Tuning a minibinder against a bacterial sulfur carrier protein

The target is the sulfur carrier subunit of a bacterial molybdopterin synthase: MAHVTITAALARYTNGKTQFEYPNVATIKQLIRAFSEEFPEIKPHLEEGAAYAIDGQLFQESLLEPIQPDSEVHILPQLAGG

The starting design is a helical minibinder of 66 residues: SKQRRLLKKLLQYAADIAKKNPKAAVELADELAWLSEVVDGKRKYSRKELAKRMSKIFRIIAKYDQ

Predicted starting complex, target first:
């Protein structure tokens, strides 16, 4: 089970729910697919711009990153600035 | 590095939340100070320490980013 937490900014598309568990997701792309099947309105926000923290390592614009069976995944809206 | 750029963006995102919410500012204070030093290259850290710090930052963000 991948353990997923999203920020409140994304929770508007999930009726306020911020914590999720998805079985059998091995990449960020697979996670997006599973998440979007449950919450279709979140899909464009996950596919473009979102940042993913997988076990404390950040990825942006990189959807083939592997996810381990019990990874902790955090999804944030696009990280701006620099 | 790519990780430093992303950590810098996370720092800005969390700092903006702290500006808007005093309770978030209190809870984030130590974590933002730590992250700022890391981003500036003033602090060594392990992957394990980074993961622990980021998990705490994300939990606070999830709590107050509304």
């Amino acid at each position: 089970m991948a353990h997923v937490t999203i920020t409140a900014a994304l929770a508007r598309y999930t009726n306020g729910k911020t914590q999720f568990e998805y079985p059998n997701v091995a990449t960020i792309k697979q996670l997006i697919r599973a998440f979007s099947e449950e919450f279709p309105e979140i899909k464009p926000h996950l596919e473009e711009g979102a940042a993913y923290a997988i076990d404390g390592q950040l990825f942006q614009e990189s959807l083939l990153e592997p996810i381990q069976p019990d990874s902790e995944v955090h999804i944030l809206p696009q990280l701006a600035g620099g | 590095s790519k990780q430093r750029r992303l950590l810098k963006k996370l720092l800005q995102y969390a700092a903006d939340i702290a500006k808007k919410n005093p309770k978030a500012a209190v809870e984030l204070a130590d974590e933002l100070a730590w992250l700022s030093e890391v981003v500036d290259g003033k602090r060594k850290y392990s992957r394990k320490e980074l993961a622990k710090r980021m998990s705490k930052i994300f939990r606070i963000i999830a709590k107050y980013d509304q």

The site lies largely on the target's strands and loops. It includes the nonpolar side chains of Ala53, Leu58, Phe59 and Leu76, a turn at Asp55 and Gly56, and the polar pair Glu72 and His74. It also takes in the target's Ala8 and much of its tail, from Pro77 to Gly82.

All structures and binding outcomes here are computed predictions, and none comes from an assay. Each round makes one replacement in the parent sequence, meaning the best binder so far. At the outset that is the starting design, which cannot be placed on the target with confidence.

Consider changing the binder's Ser55 to Asn. Does it raise, lower or preserve binding?

Result: It raises predicted binding greatly. The binder now takes up a defined position, with Asn55, in its third helix, hydrogen bonding to the backbone of target Gly56. Asparagine reaches farther than serine, and its amide plausibly anchors the helix to this turn. The replacement joins the parent sequence.

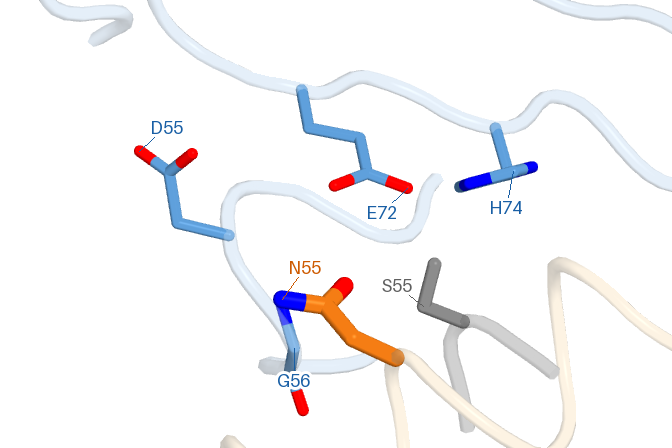
Ser55 to Asn, with the old side chain in gray, the new one in orange, and target Asp55, Gly56, Glu72 and His74 in blue. Each close-up shows one of several predicted models, with close polar atoms joined by dashes; the text follows the consensus of the predictions, so the two can differ.

Assuming a Tyr13 to Phe variant were built, would it beat the parent sequence?

Result: Probably not; it is predicted to fall far short. Tyr13, in the binder's first helix, rests against target Leu76, Pro77 and Leu79, whereas phenylalanine keeps only Leu79. Binder Ile61 also loses target Leu76, although binder Met54 gains target Leu58. Only a hydroxyl has been removed, so that group may help position the ring, even with no hydrogen bond to the target evident.

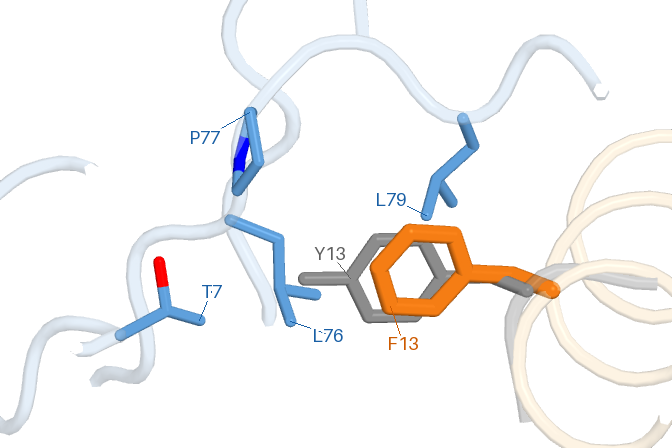
Tyr13 to Phe, beside target Thr7, Leu76, Pro77 and Leu79.

If the parent sequence acquires Phe58 to Gln, which way does binding move?

Result: Sharply downward, the prediction says. From the third helix, the binder's Phe58 covers target Ala53, Gly56, Leu58, His74 and Leu76. Glutamine retains just Ala53 and His74, and binder Tyr13 and Ile61 both come away from target Leu76. New contacts, from binder Met54 to target Leu58 and from binder Asn55 to target Glu72, the latter including a hydrogen bond, do not compensate. A polar amide seems poorly suited to this largely nonpolar patch.

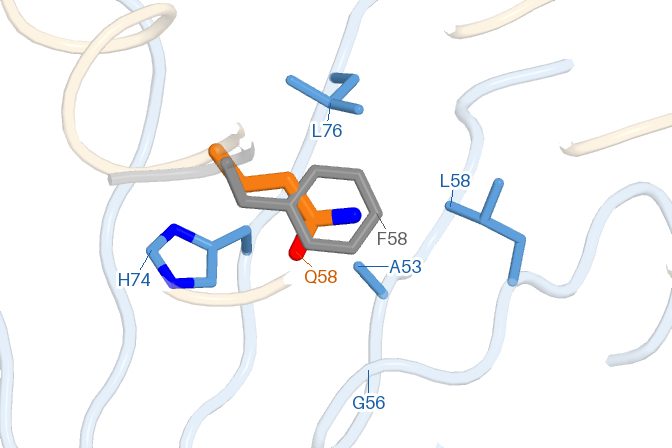
Phe58 to Gln, among target Ala53, Gly56, Leu58, His74 and Leu76.

If an Asn55 to Tyr variant were made, would it lose grip on the target?

Result: Yes, its modelled grip loosens drastically. The binder no longer has a reliable placement, so the hydrogen bond to target Gly56 is no longer seen. A bulky ring probably cannot fit where the compact amide meets the backbone.

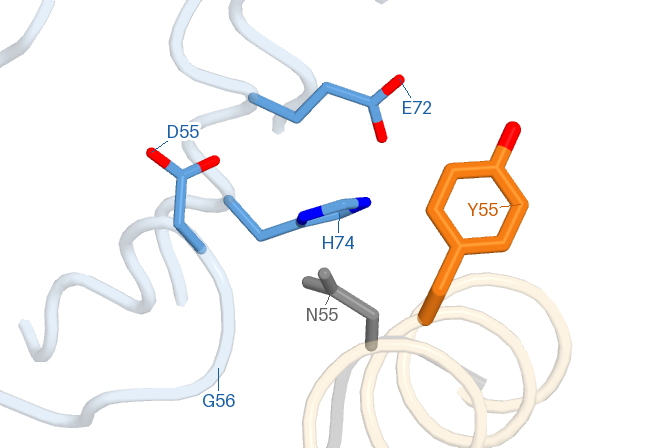
Asn55 to Tyr, near target Asp55, Gly56, Glu72 and His74.

What is the effect of Tyr13 to Leu on the binder's affinity?

Result: Predicted affinity decreases steeply. Where tyrosine lies against target Leu76, Pro77 and Leu79, leucine leaves the whole binding arrangement uncertain. Taken with the phenylalanine result, this suggests that hydrophobicity alone is insufficient here and that the full shape of tyrosine matters.

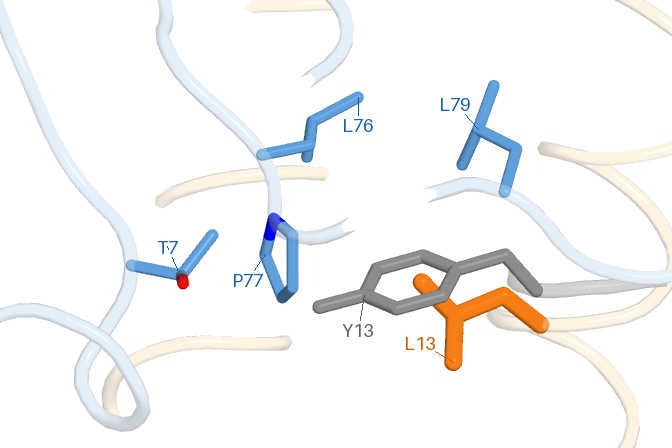
Tyr13 to Leu, with target Thr7, Leu76, Pro77 and Leu79.

Consider Lys9 to Met, in the binder's first helix. Does it raise, lower or preserve binding?

Result: It roughly preserves computed binding. Methionine lies along target Leu79, Ala80 and Gly81 just as lysine does, and binder Asn55 picks up a contact with target Asp55. The positive charge at position 9 appears dispensable. With no clear gain, the parent sequence keeps lysine.

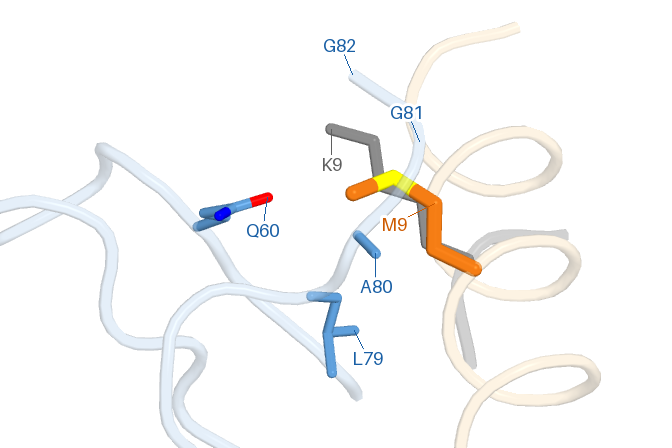
Lys9 to Met, alongside target Gln60 and Leu79 through Gly82.

Would a Lys9 to Ile variant, once built, outdo the parent sequence?

Result: Probably not; it is expected to bind less well. Isoleucine holds target Leu79 but gives up Ala80 and Gly81. One helical turn away, binder Tyr13 loses target Leu76 and Pro77. Isoleucine branches close to the backbone, and that bulk may disturb how the neighboring tyrosine sits.

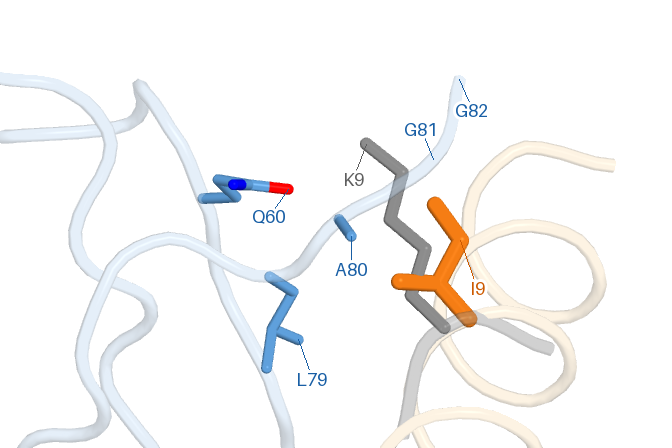
Lys9 to Ile, near target Gln60 and Leu79 through Gly82.

Suppose the parent sequence takes on Lys9 to Ser. Where does binding go?

Result: Probably nowhere; the prediction stays about flat, and lysine remains. Serine also keeps only target Leu79, but binder Tyr13 retains its contacts. Touching target Ala80 and Gly81 therefore seems to matter little, which points to the disturbed tyrosine as the likelier cause of isoleucine's penalty.

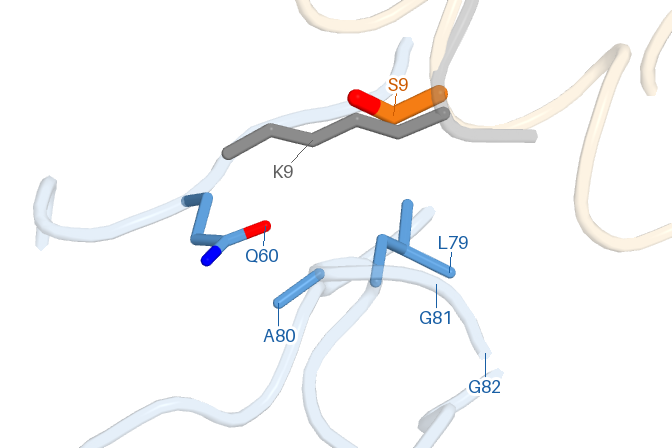
Lys9 to Ser, with target Gln60 and Leu79 through Gly82.

Would the binder lose grip if Arg47 were changed to Asn?

Result: Yes, its grip is predicted to loosen. Arg47, in the third helix, only grazes target Gln57, and asparagine makes no consistent contact. So small a difference does not explain the loss, though reduced positive charge or asparagine's weaker preference for helices might contribute.

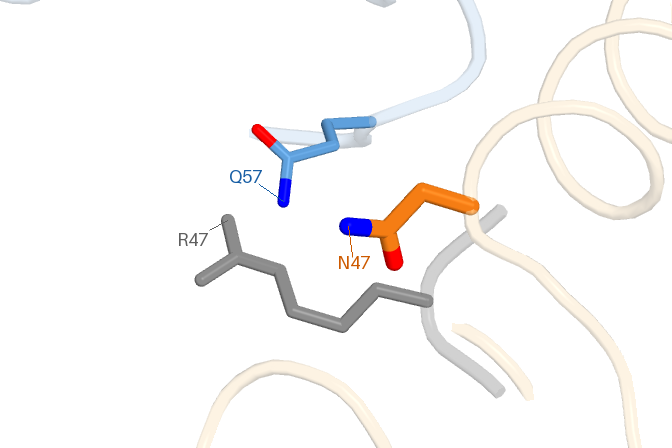
Arg47 to Asn, with target Gln57.

How does Arg59 to His affect the binder's affinity?

Result: Computed affinity decreases greatly. Arg59, also in the third helix, forms a salt bridge with target Glu72. Histidine hydrogen bonds to that glutamate and leans against target His74, but it is shorter and mostly uncharged at neutral pH. Those contacts appear to be a poor exchange for the charge pair.

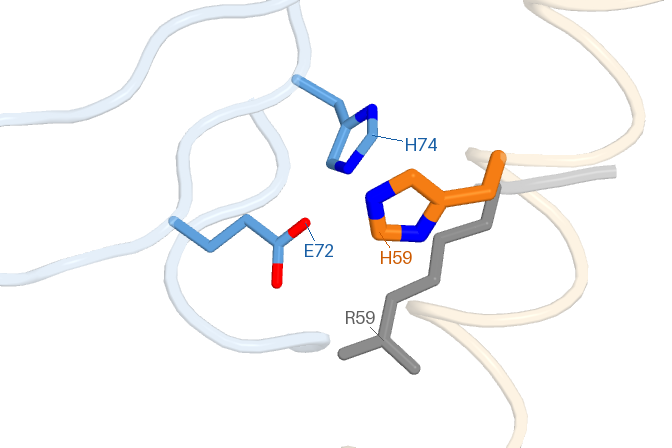
Arg59 to His, beside target Glu72 and His74.

Now take Arg59 to Ser. Is binding raised, lowered or preserved?

Result: Predicted binding is lowered by a wide margin. The salt bridge to target Glu72 is gone, and the binder has no convincing position. Serine offers neither arginine's charge nor its reach, and either could account for the drop.

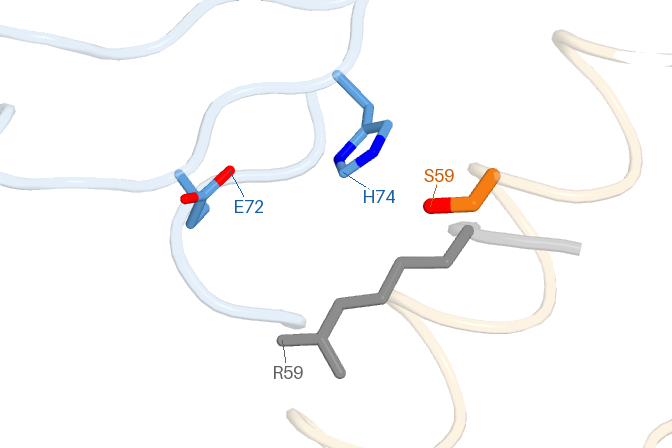
Arg59 to Ser, near target Glu72 and His74.

Assuming an Arg59 to Lys variant were built, would it bind better than the parent sequence?

Result: Probably not; it is modelled as far weaker. Lysine keeps the positive charge, yet the complex again becomes uncertain. Charge alone is apparently insufficient. Arginine's longer reach and flat guanidinium group, which can engage both oxygens of a carboxylate, may be what target Glu72 requires.

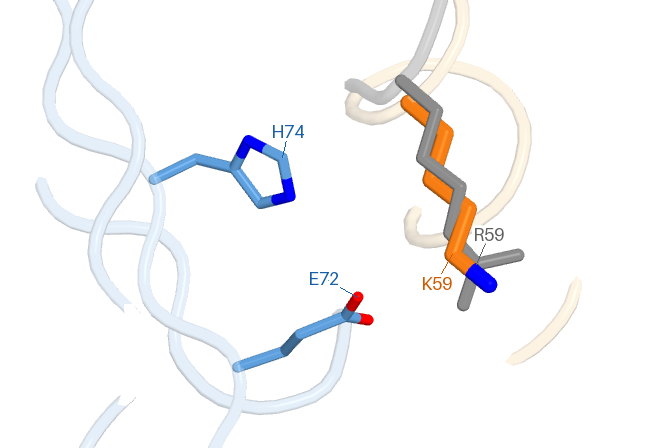
Arg59 to Lys, with target Glu72 and His74.

If the parent sequence acquires Leu7 to Ile, in which direction does binding move?

Result: Upward, according to the prediction. Neither side chain at this position in the first helix keeps in touch with the target, so the contacts do not explain the gain. A subtle change in how the binder's own helices fit together is one possibility. Ile7 is carried forward alongside Asn55.

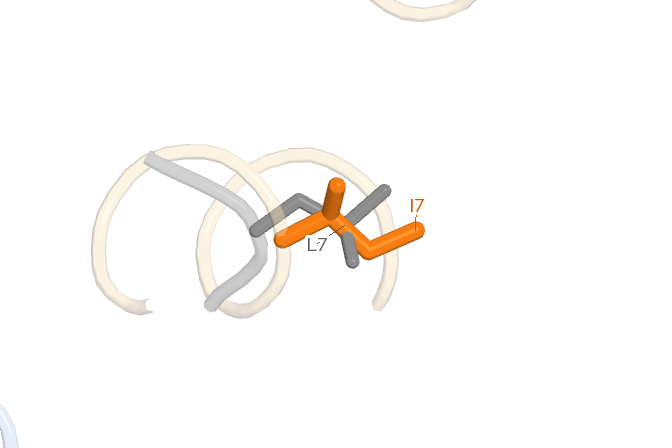
Leu7 to Ile, with no target residue close enough to be drawn.

If a Gln66 to His variant were made, would its hold on the target slip?

Result: No, its expected hold stays about the same. Gln66, in the loop that ends the binder, brushes target Ala8, and histidine settles against it more fully. Extra contact at a presumably mobile chain end seems to count for little, and the parent sequence keeps glutamine.

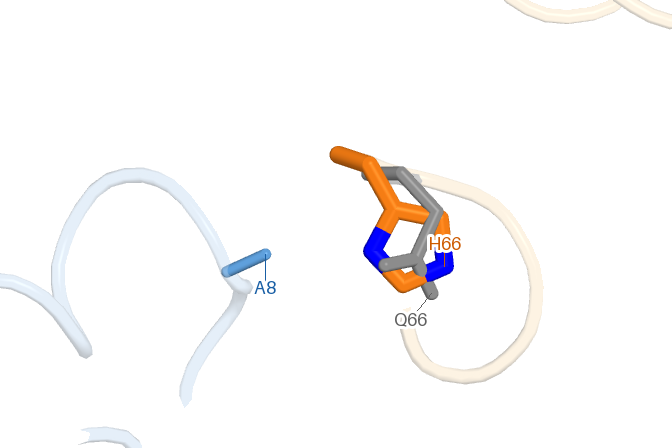
Gln66 to His, next to target Ala8.

What does Asn55 to Ala do to the binder's affinity?

Result: Predicted affinity decreases severely. Alanine's methyl group cannot hydrogen bond to the backbone of target Gly56, and the binder's placement becomes unreliable. With serine, tyrosine and alanine all faring far worse than asparagine, this position seems to need a polar group at a particular distance from the helix.

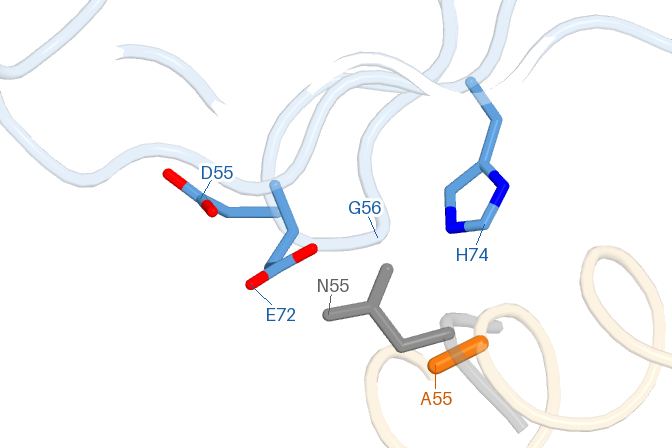
Asn55 to Ala, beside target Asp55, Gly56, Glu72 and His74.

Consider changing the binder's Phe58 to Leu. Does it raise, lower or preserve binding?

Result: It raises predicted binding, and the replacement is kept. Leucine still meets target Ala53, His74 and Leu76 while releasing target Gly56 and Leu58. Elsewhere, binder Gln3 gains target Leu58, binder Leu10 gains target Leu79, and binder Asn55 gains target Glu72, though binder Ile61 loses target Leu76. Unlike glutamine, leucine keeps the position nonpolar, and being smaller than phenylalanine it may let the first helix settle closer.

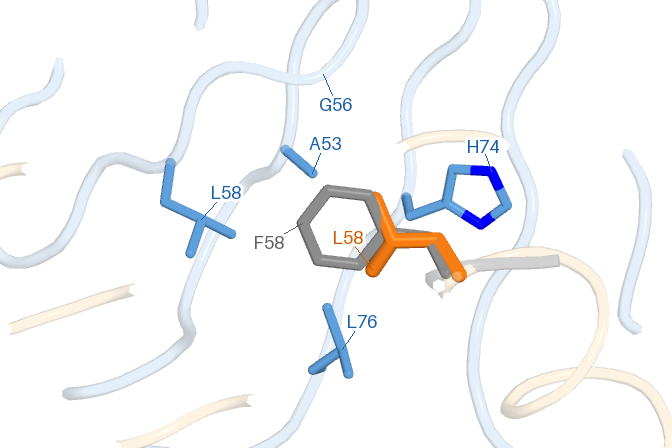
Phe58 to Leu, among target Ala53, Gly56, Leu58, His74 and Leu76.

The best design overall combines Leu7 to Ile, Ser55 to Asn and Phe58 to Leu. It has a confidently modelled interface and is predicted to bind far better than the starting design: SKQRRLIKKLLQYAADIAKKNPKAAVELADELAWLSEVVDGKRKYSRKELAKRMNKILRIIAKYDQ

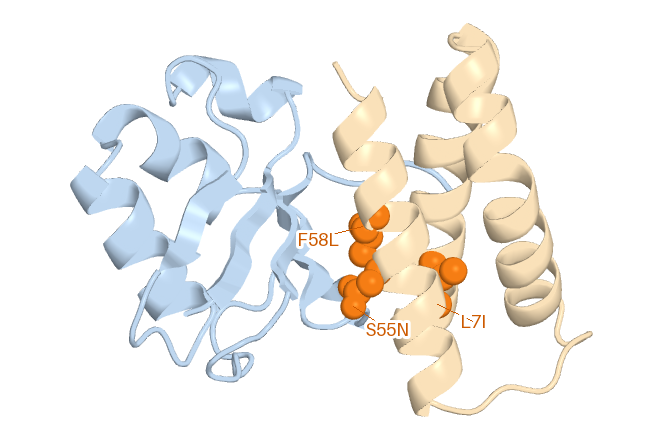
The whole final complex, with the target in pale blue, the binder in pale orange and the side chains that differ from the start as orange spheres.

For this target, the predictions favor a binder whose third helix presents three kinds of side chain. Asparagine at position 55 reaches the backbone of target Gly56. A moderately sized nonpolar residue at 58, with leucine the best of those tried, sits on target Ala53, His74 and Leu76. Arginine at 59 pairs with target Glu72. On the first helix, they favor tyrosine at 13 against target Leu76, Pro77 and Leu79. They also prefer Ile7 and Arg47 in the binder, for reasons the contacts leave open.

Binder Gln3, Leu6, Leu10 and Met54 gather around target Leu58, binder Gln12 meets target Gly81, and binder Asp65 makes a backbone hydrogen bond with target Ala8, but the importance of each is untested. Binder position 9 tolerates methionine or serine, and position 66 tolerates histidine.

The predictions argue against isoleucine at binder position 9, polar glutamine at 58, and giving up the amide at 55. They also urge care with replacements that look conservative, since Tyr13 to Phe and Arg59 to Lys both carry a large cost in predicted binding.